# Mutations in an antibody Fv against a Planctomycetales transport-associated domain protein

The surface that the antibody covered on its target, a transport-associated domain protein from Planctomycetales, centred on a helix bearing aromatic, polar and charged side chains. A further helical patch, a short strand and several loops completed the site. The light chain lay mainly over the helical part, while the heavy chain reached from the central helix to the strand and its neighbouring loops.

Target sequence: MASSEAKDIPQQARTALSNSSIHALREVSVELTSEAIVLSGRVATFYHKQLAQEVVRTVLNDYPLVNSIHVEYADSH

Starting Fv: VH: EVKLQESGPSLVKPSQTLSLTCSVTGDTLHVDDLSWIRQFPGNRLEYMGFVDYNGDTNYNPSLKSRISITRDTSKNQYYLDLNSVTTEDTAVYYCANENLSYWGQGTTVTVSS VL: DIELTQSPATLSVTPGNSVSISCRASQSLDFEFGASLLFWYQQKSHESPRLLIKYGSTLESGIPSRFSGSGSGTDFTLSINSVETEDLAVYFCQQTRNVLKTFGGGTKLEIK

Predicted structure:
Amino acid sequence: MASSEAKDIPQQARTALSNSSIHALREVSVELTSEAIVLSGRVATFYHKQLAQEVVRTVLNDYPLVNSIHVEYADSH
Amino acid sequence: EVKLQESGPSLVKPSQTLSLTCSVTGDTLHVDDLSWIRQFPGNRLEYMGFVDYNGDTNYNPSLKSRISITRDTSKNQYYLDLNSVTTEDTAVYYCANENLSYWGQGTTVTVSS
Amino acid sequence: DIELTQSPATLSVTPGNSVSISCRASQSLDFEFGASLLFWYQQKSHESPRLLIKYGSTLESGIPSRFSGSGSGTDFTLSINSVETEDLAVYFCQQTRNVLKTFGGGTKLEIK
Repeated sequence: MASSEAKDIPQQARTALSNSSIHALREVSVELTSEAIVLSGRVATFYHKQLAQEVVRTVLNDYPLVNSIHVEYADSH
Repeated sequence: EVKLQESGPSLVKPSQTLSLTCSVTGDTLHVDDLSWIRQFPGNRLEYMGFVDYNGDTNYNPSLKSRISITRDTSKNQYYLDLNSVTTEDTAVYYCANENLSYWGQGTTVTVSS
Repeated sequence: DIELTQSPATLSVTPGNSVSISCRASQSLDFEFGASLLFWYQQKSHESPRLLIKYGSTLESGIPSRFSGSGSGTDFTLSINSVETEDLAVYFCQQTRNVLKTFGGGTKLEIK
């Protein structure tokens, strides 16, 4: 059954993350604000932070996205 | 529509610090991380690094000892500092969003005595 | 680092003919759901790069349909069908498989 994009947007993002072969992404949280999908949570590396947003973008191309995931091993000097 | 605009000096002397500003205006929802890229004479593009939504940075290892990327969230401005420049740092400098879909117009910096 | 090797370095074409530009990666760029973490850009003289193709084959909004991307793994192709004079530019591939993004060396398209 097809759903409208507005009604199911956060669920599409959650489903893509849960279906990813990358287990670290299953701990990423998704919220929808009036303006954007917001990714949040904690991952070990920038690599995983980047992959989370790319996973979501493959299913929700061009939807506004904010990646607020925290990286535990950031190179922040 | 988001607009990115680089600004800073066009001429820098060797051994000095190159300092540039990227100002972001318009629909800023499309710019959560900010990248710096430079283009050398002869067209070669080099990704320099980024600052993420949380203020954390990641730099090209070839530049890590000389580069600093920072931001002022209250002004929607992002800054590039590159220390100890040489003539090999002569390039066009761009800022861009995380997935490189929005680029500034570029600012040409010449390193020369 | 992931190296991207573009060929040819320069390509001359008569308007109306078609061309292909190759990008070869030193490592697989395969990603989830059939996508590749490979992107194509156009840069006209005195302009910044313009995104053309996302994820190996997805056309960016506002880009003419004569542009297309194909390939997977390590081998990718940008195709321009029925080249127009406005397509005079340098074309770059770019990968985001690693945190350190890298670009191909560019392919200059000249119009005869």

All structures and outcomes described here were predicted computationally and remain unverified by experiment. Residues are numbered sequentially along each chain rather than by an antibody convention, and antibody residues are labelled heavy or light. Each design was made from the running best and compared with it.

## Light F33V and V99I

The first design altered two hydrophobic residues. Light Phe33, in CDR-L1, had rested against target Ala16, Val55 and Val59, and light Val99, in CDR-L3, against target Phe46 and Tyr47. Introducing F33V and V99I gave a large decline in predicted binding.

The complex could not be modelled with confidence, so no new contacts could be assigned. Losing the ring may have left a hydrophobic patch uncovered, or isoleucine may have crowded the target's aromatic pair. The starting Fv remained the running best.

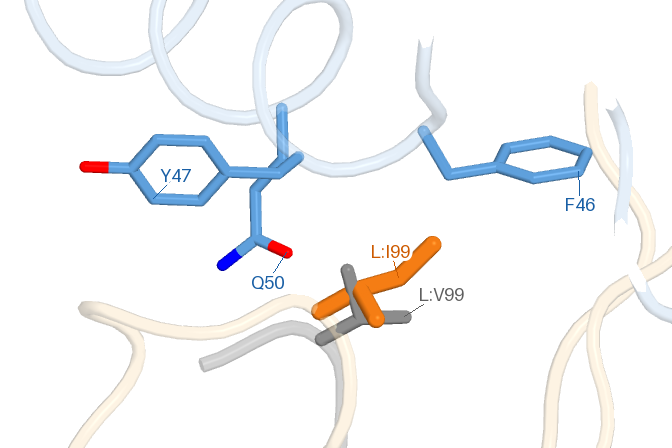
Light V99I beside target Phe46, Tyr47 and Gln50, with the old side chain in gray, the new one in orange and target residues in blue. Here and below, any dashes link polar atoms that lie close in one sampled model; the text goes by what most predictions agree on, which may be fewer bonds.

## Heavy F50L and light F31L

Two phenylalanines became leucines. Heavy Phe50, in CDR-H2, had contacted target Phe46, and light Phe31, in CDR-L1, had spanned target Leu51, Glu54, Val55 and Thr58. The predicted binding outlook for the pair was roughly neutral.

Heavy Leu50 still reached target Phe46, whereas light Leu31 kept only target Glu54. Elsewhere, the backbones of heavy Thr57 and Tyr59 gained hydrogen bonds to target Asp75, which may have offset the reduced packing. Neither mutation was kept.

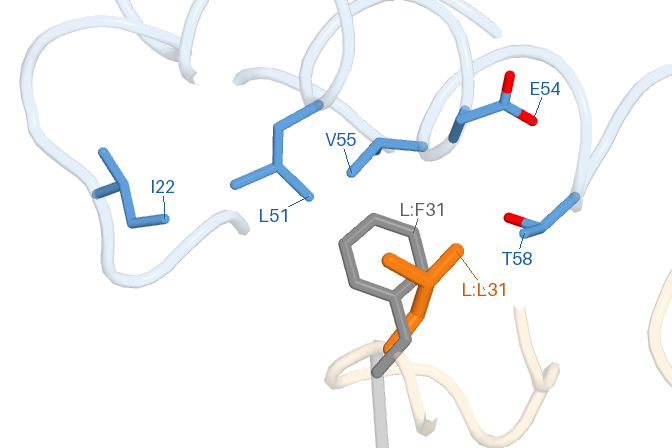
Light F31L with target Ile22, Leu51, Glu54, Val55 and Thr58.

## Light T96N

Light Thr96, in CDR-L3, had hydrogen-bonded to target Gln50 through both its backbone and its side chain, and was changed to asparagine. On balance, predicted binding moved in neither direction.

Light Asn96 retained the backbone bond, while its amide bonded to target Glu54. One polar partner had apparently been exchanged for another of similar value, and threonine stayed in the running best.

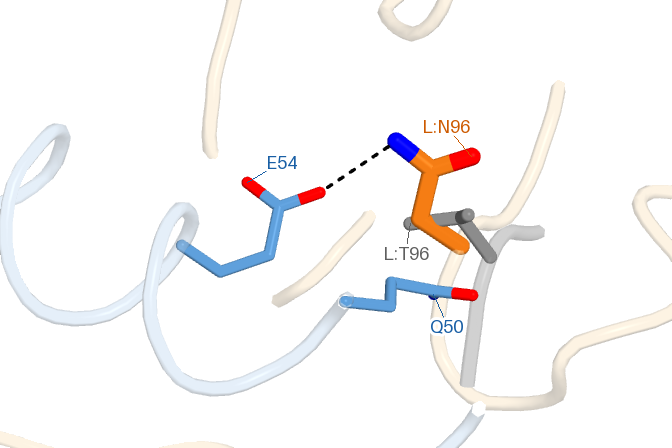
Light T96N with target Gln50 and Glu54.

## Heavy S101K

Heavy Ser101, in CDR-H3, had made no consistent contact with the target. Introducing lysine produced an improvement in predicted binding.

Heavy Lys101 only just reached target Asp62. Heavy Glu98 also gained packing against target Gln53, while light Tyr55 lost its packing against target Glu54. A long, positive side chain near an acidic loop residue probably improved the charge match, even without a defined salt bridge. This design became the running best.

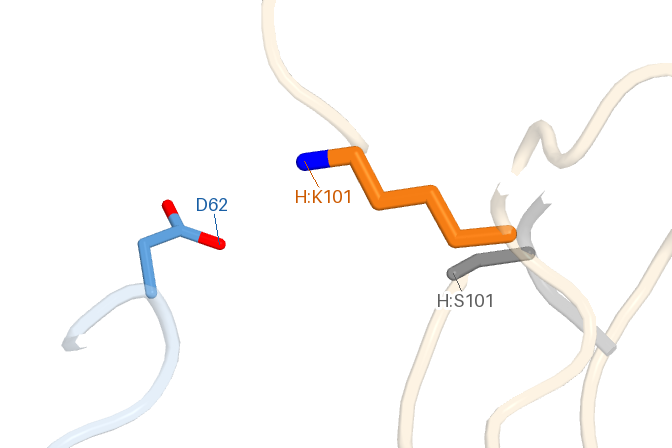
Heavy S101K with target Asp62.

## Heavy H30Y

Heavy His30, in CDR-H1, had only grazed target Pro64 in the running best and was replaced by tyrosine. The computed outlook for binding was essentially neutral.

Heavy Tyr30 settled against target Pro64, heavy Asp32 met target Val66, and heavy Lys101 formed a salt bridge with target Asp62. Aromatic rings often sit well against proline, so these contacts did not explain the lack of benefit. The running best was unchanged.

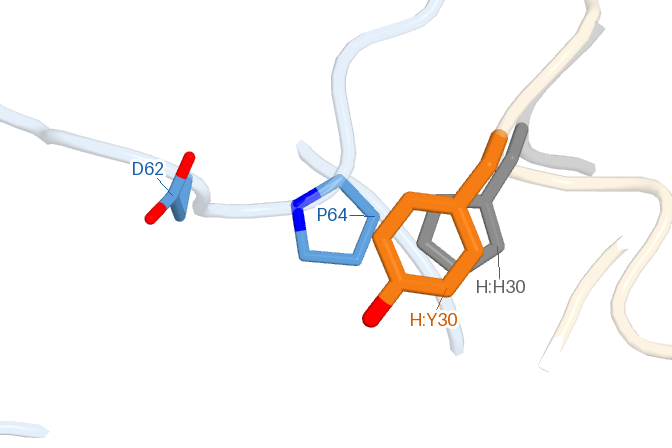
Heavy H30Y with target Asp62 and Pro64.

## Heavy H30Y and D32N

This design combined H30Y with a second CDR-H1 mutation, D32N. Heavy His30 had brushed target Pro64, and heavy Asp32 had lain loosely along the target strand at Leu65, Val66 and Asn67. Overall, the direction of predicted binding was upward.

Heavy Asn32 hydrogen-bonded to the backbone of target Leu65 and lay against target Val66. Heavy Tyr30 again met target Pro64, and heavy Lys101 again paired with target Asp62. Heavy Glu98 lost a hydrogen bond to target Gln53 but also escaped the like charge of target Glu54.

Since H30Y alone had been neutral, D32N appeared to make the difference, at least alongside the tyrosine. Unlike a charged aspartate, asparagine can donate a hydrogen bond to a backbone carbonyl, and it is less costly to bury, which probably suited the exposed strand. Both mutations were carried forward.

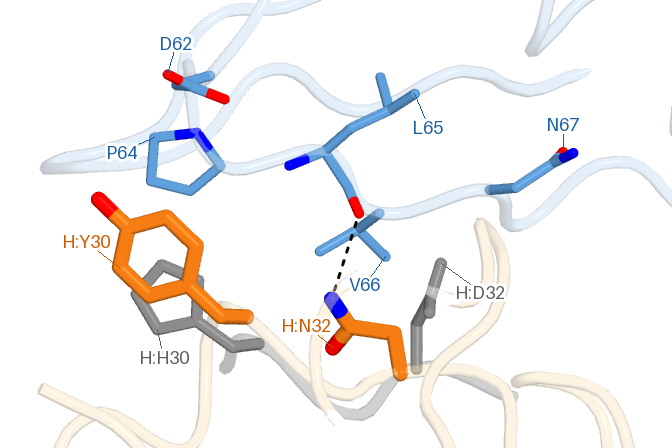
Heavy D32N and H30Y with target Asp62, Pro64, Leu65, Val66 and Asn67.

## Heavy N58G and light T96S

Two side chains were shortened. Heavy Asn58, in CDR-H2, had leaned on target Phe46, while light Thr96 had touched target Glu54 and bonded through its backbone to target Gln50. Introducing N58G and T96S brought no appreciable shift in predicted binding.

Heavy Gly58 made no lasting contact, and light Ser96 preserved only the backbone bond. Neither original side chain seemed essential, perhaps because other antibody residues also covered target Phe46 and Glu54. The pair was not retained.

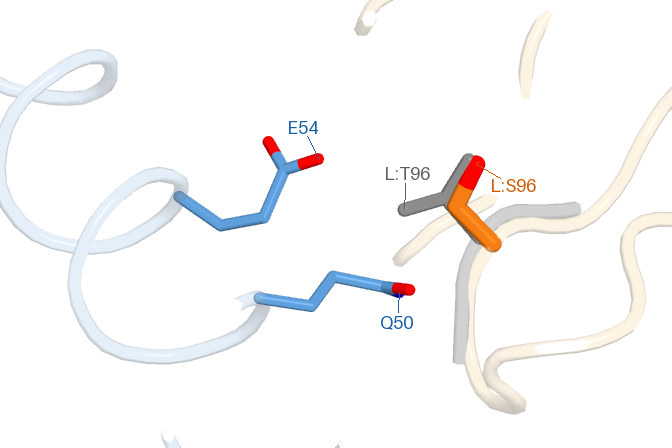
Light T96S with target Gln50 and Glu54.

## Heavy L29R

Heavy Leu29, in CDR-H1, had rested against Glu35 in a target loop and was mutated to arginine. The modelled binding outlook was positive.

Heavy Arg29 kept that contact and extended to target Pro64. Neighbouring heavy Tyr30 gained contact with target Tyr63, although heavy Asp52 lost its packing against target Lys49. The longer side chain probably fitted this edge of the site more fully. Its charge may also have suited target Glu35, but no salt bridge was seen. L29R joined the running best.

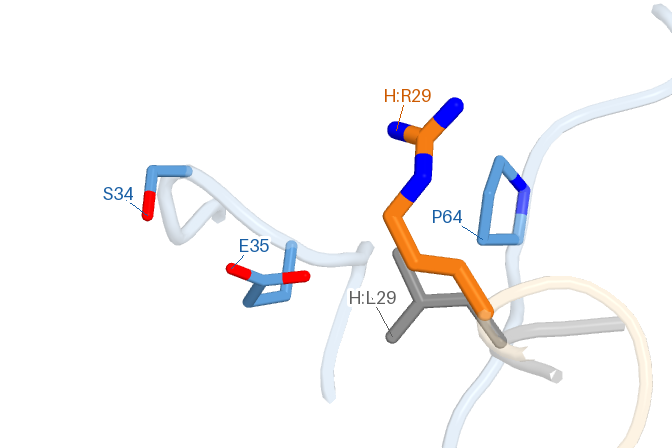
Heavy L29R with target Ser34, Glu35 and Pro64.

## Heavy Y53N and light N98Y

Heavy Tyr53, in CDR-H2, had lain across target Val66 and Ser68, and the backbone of light Asn98, in CDR-L3, had hydrogen-bonded to target Gln50. With Y53N and N98Y together, the direction of predicted binding was steeply downward.

Heavy Asn53 bonded to target Lys49 and the backbone of target Asn67, but the ring's packing disappeared and heavy Asn54 lost its hold on target Ser68. Light Tyr98 lacked the backbone bond and merely skimmed target Tyr47. The new hydrogen bonds apparently could not repay these losses, though either mutation could have been responsible. Both were discarded.

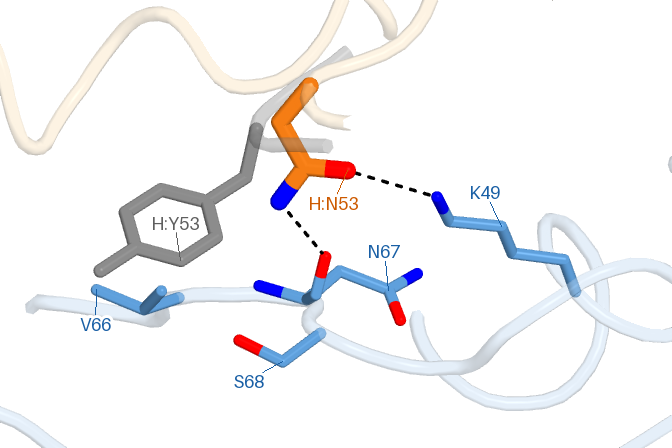
Heavy Y53N with target Lys49, Val66, Asn67 and Ser68.

## Heavy Y53R

Heavy Tyr53, which covered target Val66 and Ser68, was next changed on its own. Introducing arginine resulted in a large decline in computed binding.

Heavy Arg53 reached target Val66 but not Ser68. As in the preceding design, heavy Asn54 lost its packing and hydrogen bond with target Ser68, and heavy Tyr30 parted from target Tyr63, although heavy Arg29 and Asn32 gained bonds to the target backbone. The shared pattern suggested that the tyrosine ring both covered the strand and helped position its neighbours, a role that neither a short amide nor a flexible cation filled. Tyrosine was retained.

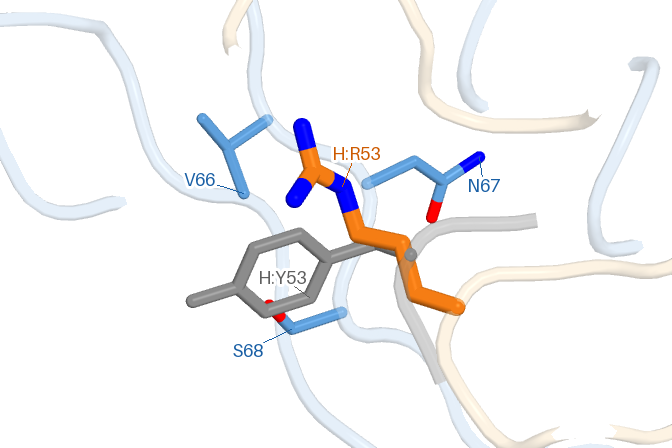
Heavy Y53R with target Val66, Asn67 and Ser68.

## Light K101L

Light Lys101, in CDR-L3, had made only marginal contact with target Gln50 and was replaced by leucine. The predicted binding outlook was strongly negative.

Light Leu101 touched the same residue just as faintly, and contacts were gained elsewhere, including a hydrogen bond from light Arg97 to target Tyr47. The contacts therefore did not explain the result. The lysine may have supported the loop's shape or the local charge balance, and it stayed in place.

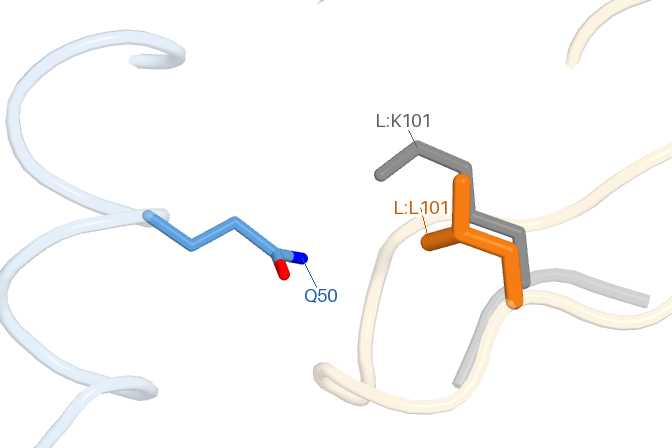
Light K101L with target Gln50.

## Heavy Y30E and light F39G

Heavy Tyr30 had covered target Asp62, Tyr63 and Pro64, whereas light Phe39, in CDR-L1, had scarcely reached target Glu54. Taken together, Y30E and F39G sent predicted binding sharply downward.

Neither new residue held a contact with the target. Heavy Arg29 also lost its packing against target Pro64, as did heavy Lys101 against target Asp62. Glutamate may have been repelled by that aspartate, and glycine may have removed internal support for the light chain, but the effects could not be separated. The design was set aside.

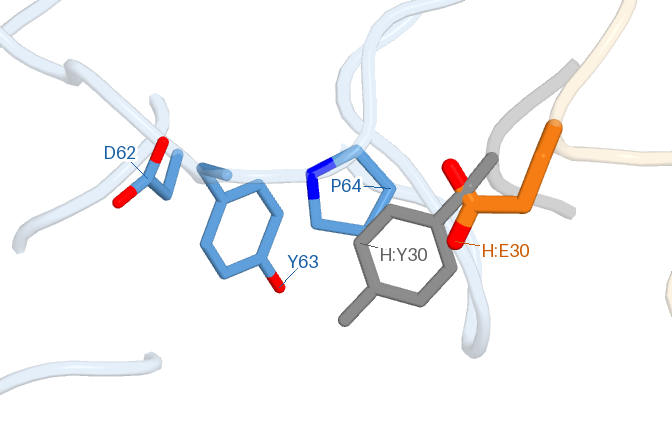
Heavy Y30E with target Asp62, Tyr63 and Pro64.

## Light R97M

Light Arg97, in CDR-L3, had made glancing contact with target Tyr47, Gln50 and Leu51. Introducing methionine yielded no clear shift in modelled binding.

Light Met97 brushed the same residues, suggesting that the positive charge contributed little at this loosely engaged position. The mutation was not adopted.

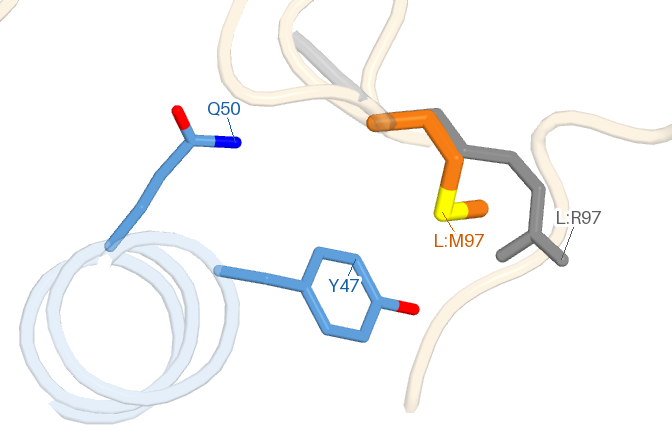
Light R97M with target Tyr47 and Gln50.

## Light L37F and N98H

Light Leu37, in CDR-L1, had sat against target Glu54, and light Asn98 had bonded through its backbone to target Gln50. For L37F with N98H, the expected binding outlook was negative.

Both new residues preserved those contacts. Light Phe31, however, left target Glu54 and Thr58 and met target Ile22, while light Glu32 gained a hydrogen bond to target Ser21. The bulkier light Phe37 may have displaced CDR-L1 from the central helix, although a contribution from the histidine could not be excluded. Neither mutation was carried forward.

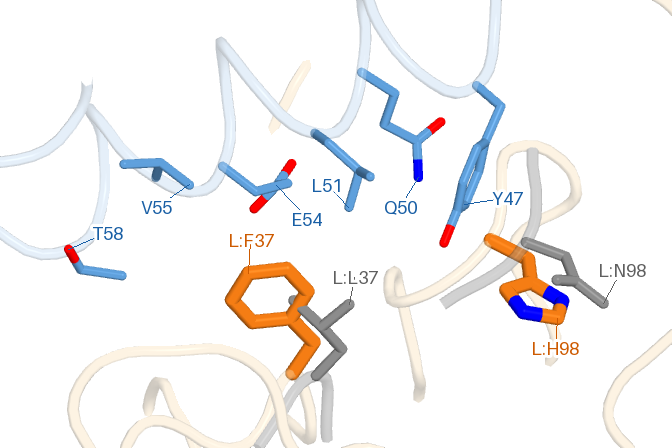
Light L37F and N98H with target Tyr47, Gln50, Leu51, Glu54, Val55 and Thr58.

## Heavy Y30S and light L37P

Serine replaced heavy Tyr30, which had spanned target Asp62 to Pro64, and proline replaced light Leu37, which had contacted target Glu54. In sum, predicted binding moved far downward.

Heavy Ser30 had no stable partner on the target, and light Pro37 hardly reached target Glu54. As with Y30E, heavy Arg29 and Lys101 lost packing against the same target loop, suggesting that the ring helped seat these residues together. Proline could also have distorted CDR-L1, so the decline could not be assigned to one mutation. Both were rejected.

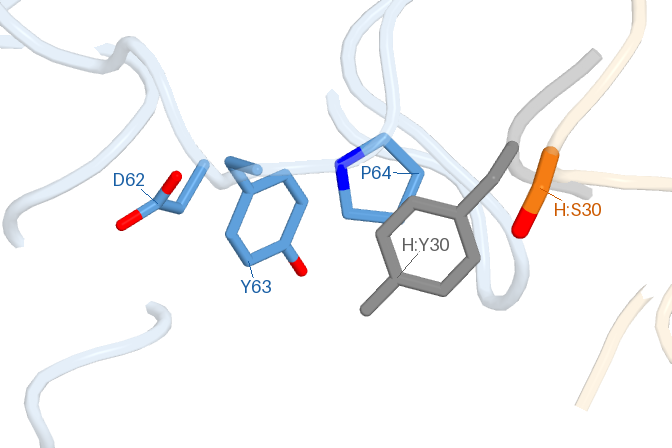
Heavy Y30S with target Asp62, Tyr63 and Pro64.

## Heavy L29R, H30Y, D32N and S101K together

The best design overall carried these four heavy-chain mutations and the original light chain. Its predicted binding was far better than that of the starting Fv, and its interface was modelled with confidence.

Final Fv: VH: EVKLQESGPSLVKPSQTLSLTCSVTGDTRYVNDLSWIRQFPGNRLEYMGFVDYNGDTNYNPSLKSRISITRDTSKNQYYLDLNSVTTEDTAVYYCANENLKYWGQGTTVTVSS VL: DIELTQSPATLSVTPGNSVSISCRASQSLDFEFGASLLFWYQQKSHESPRLLIKYGSTLESGIPSRFSGSGSGTDFTLSINSVETEDLAVYFCQQTRNVLKTFGGGTKLEIK

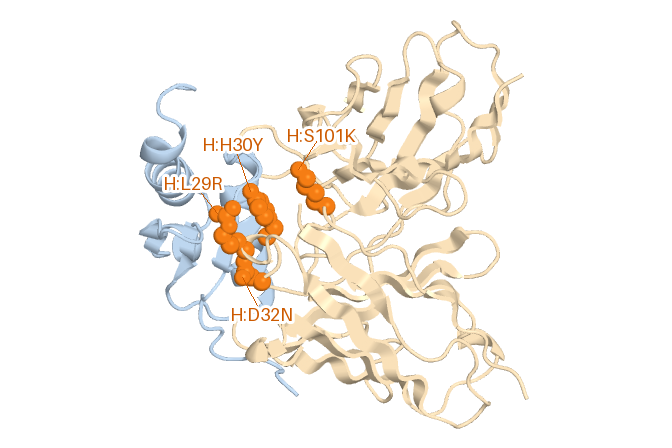
The whole final complex, with the target in pale blue, the antibody in pale orange and the side chains of heavy L29R, H30Y, D32N and S101K as orange spheres.

## What the predictions favored against this target

The gains clustered around the target's loop and strand from Asp62 to Val66. There the predictions favored long, positive side chains at heavy 29 and 101, near target Glu35 and Asp62, and a neutral hydrogen-bond donor at heavy 32, facing the strand backbone. Tyrosine at heavy 30 covered the loop, although it brought no gain alone. Tyrosine at heavy 53 was strongly preferred over arginine against target Val66 and Ser68, with heavy Asn54 bonding to the target backbone beside it.

On the helical surface, the favored design surrounded target Phe46 and Tyr47 with hydrophobic residues, heavy Phe50 and light Val99. It paired acidic heavy Asp52 and Glu98 with target Lys49 and Arg57, although these salt bridges were never tested by mutation. Light Phe31, Phe33, Leu37 and Tyr55 supplied aromatic and aliphatic packing, and the CDR-L3 backbone held target Gln50. The substitutions tried at heavy 50 and 58 and light 31, 96 and 97 were tolerated without benefit.

The predictions argued most directly against arginine at heavy 53 and leucine at light 101. With less certainty, because the mutations came in pairs, they also disfavored removing the rings at heavy 30 and light 33 and 39, placing proline or phenylalanine at light 37, and enlarging the side chains at light 98 and 99.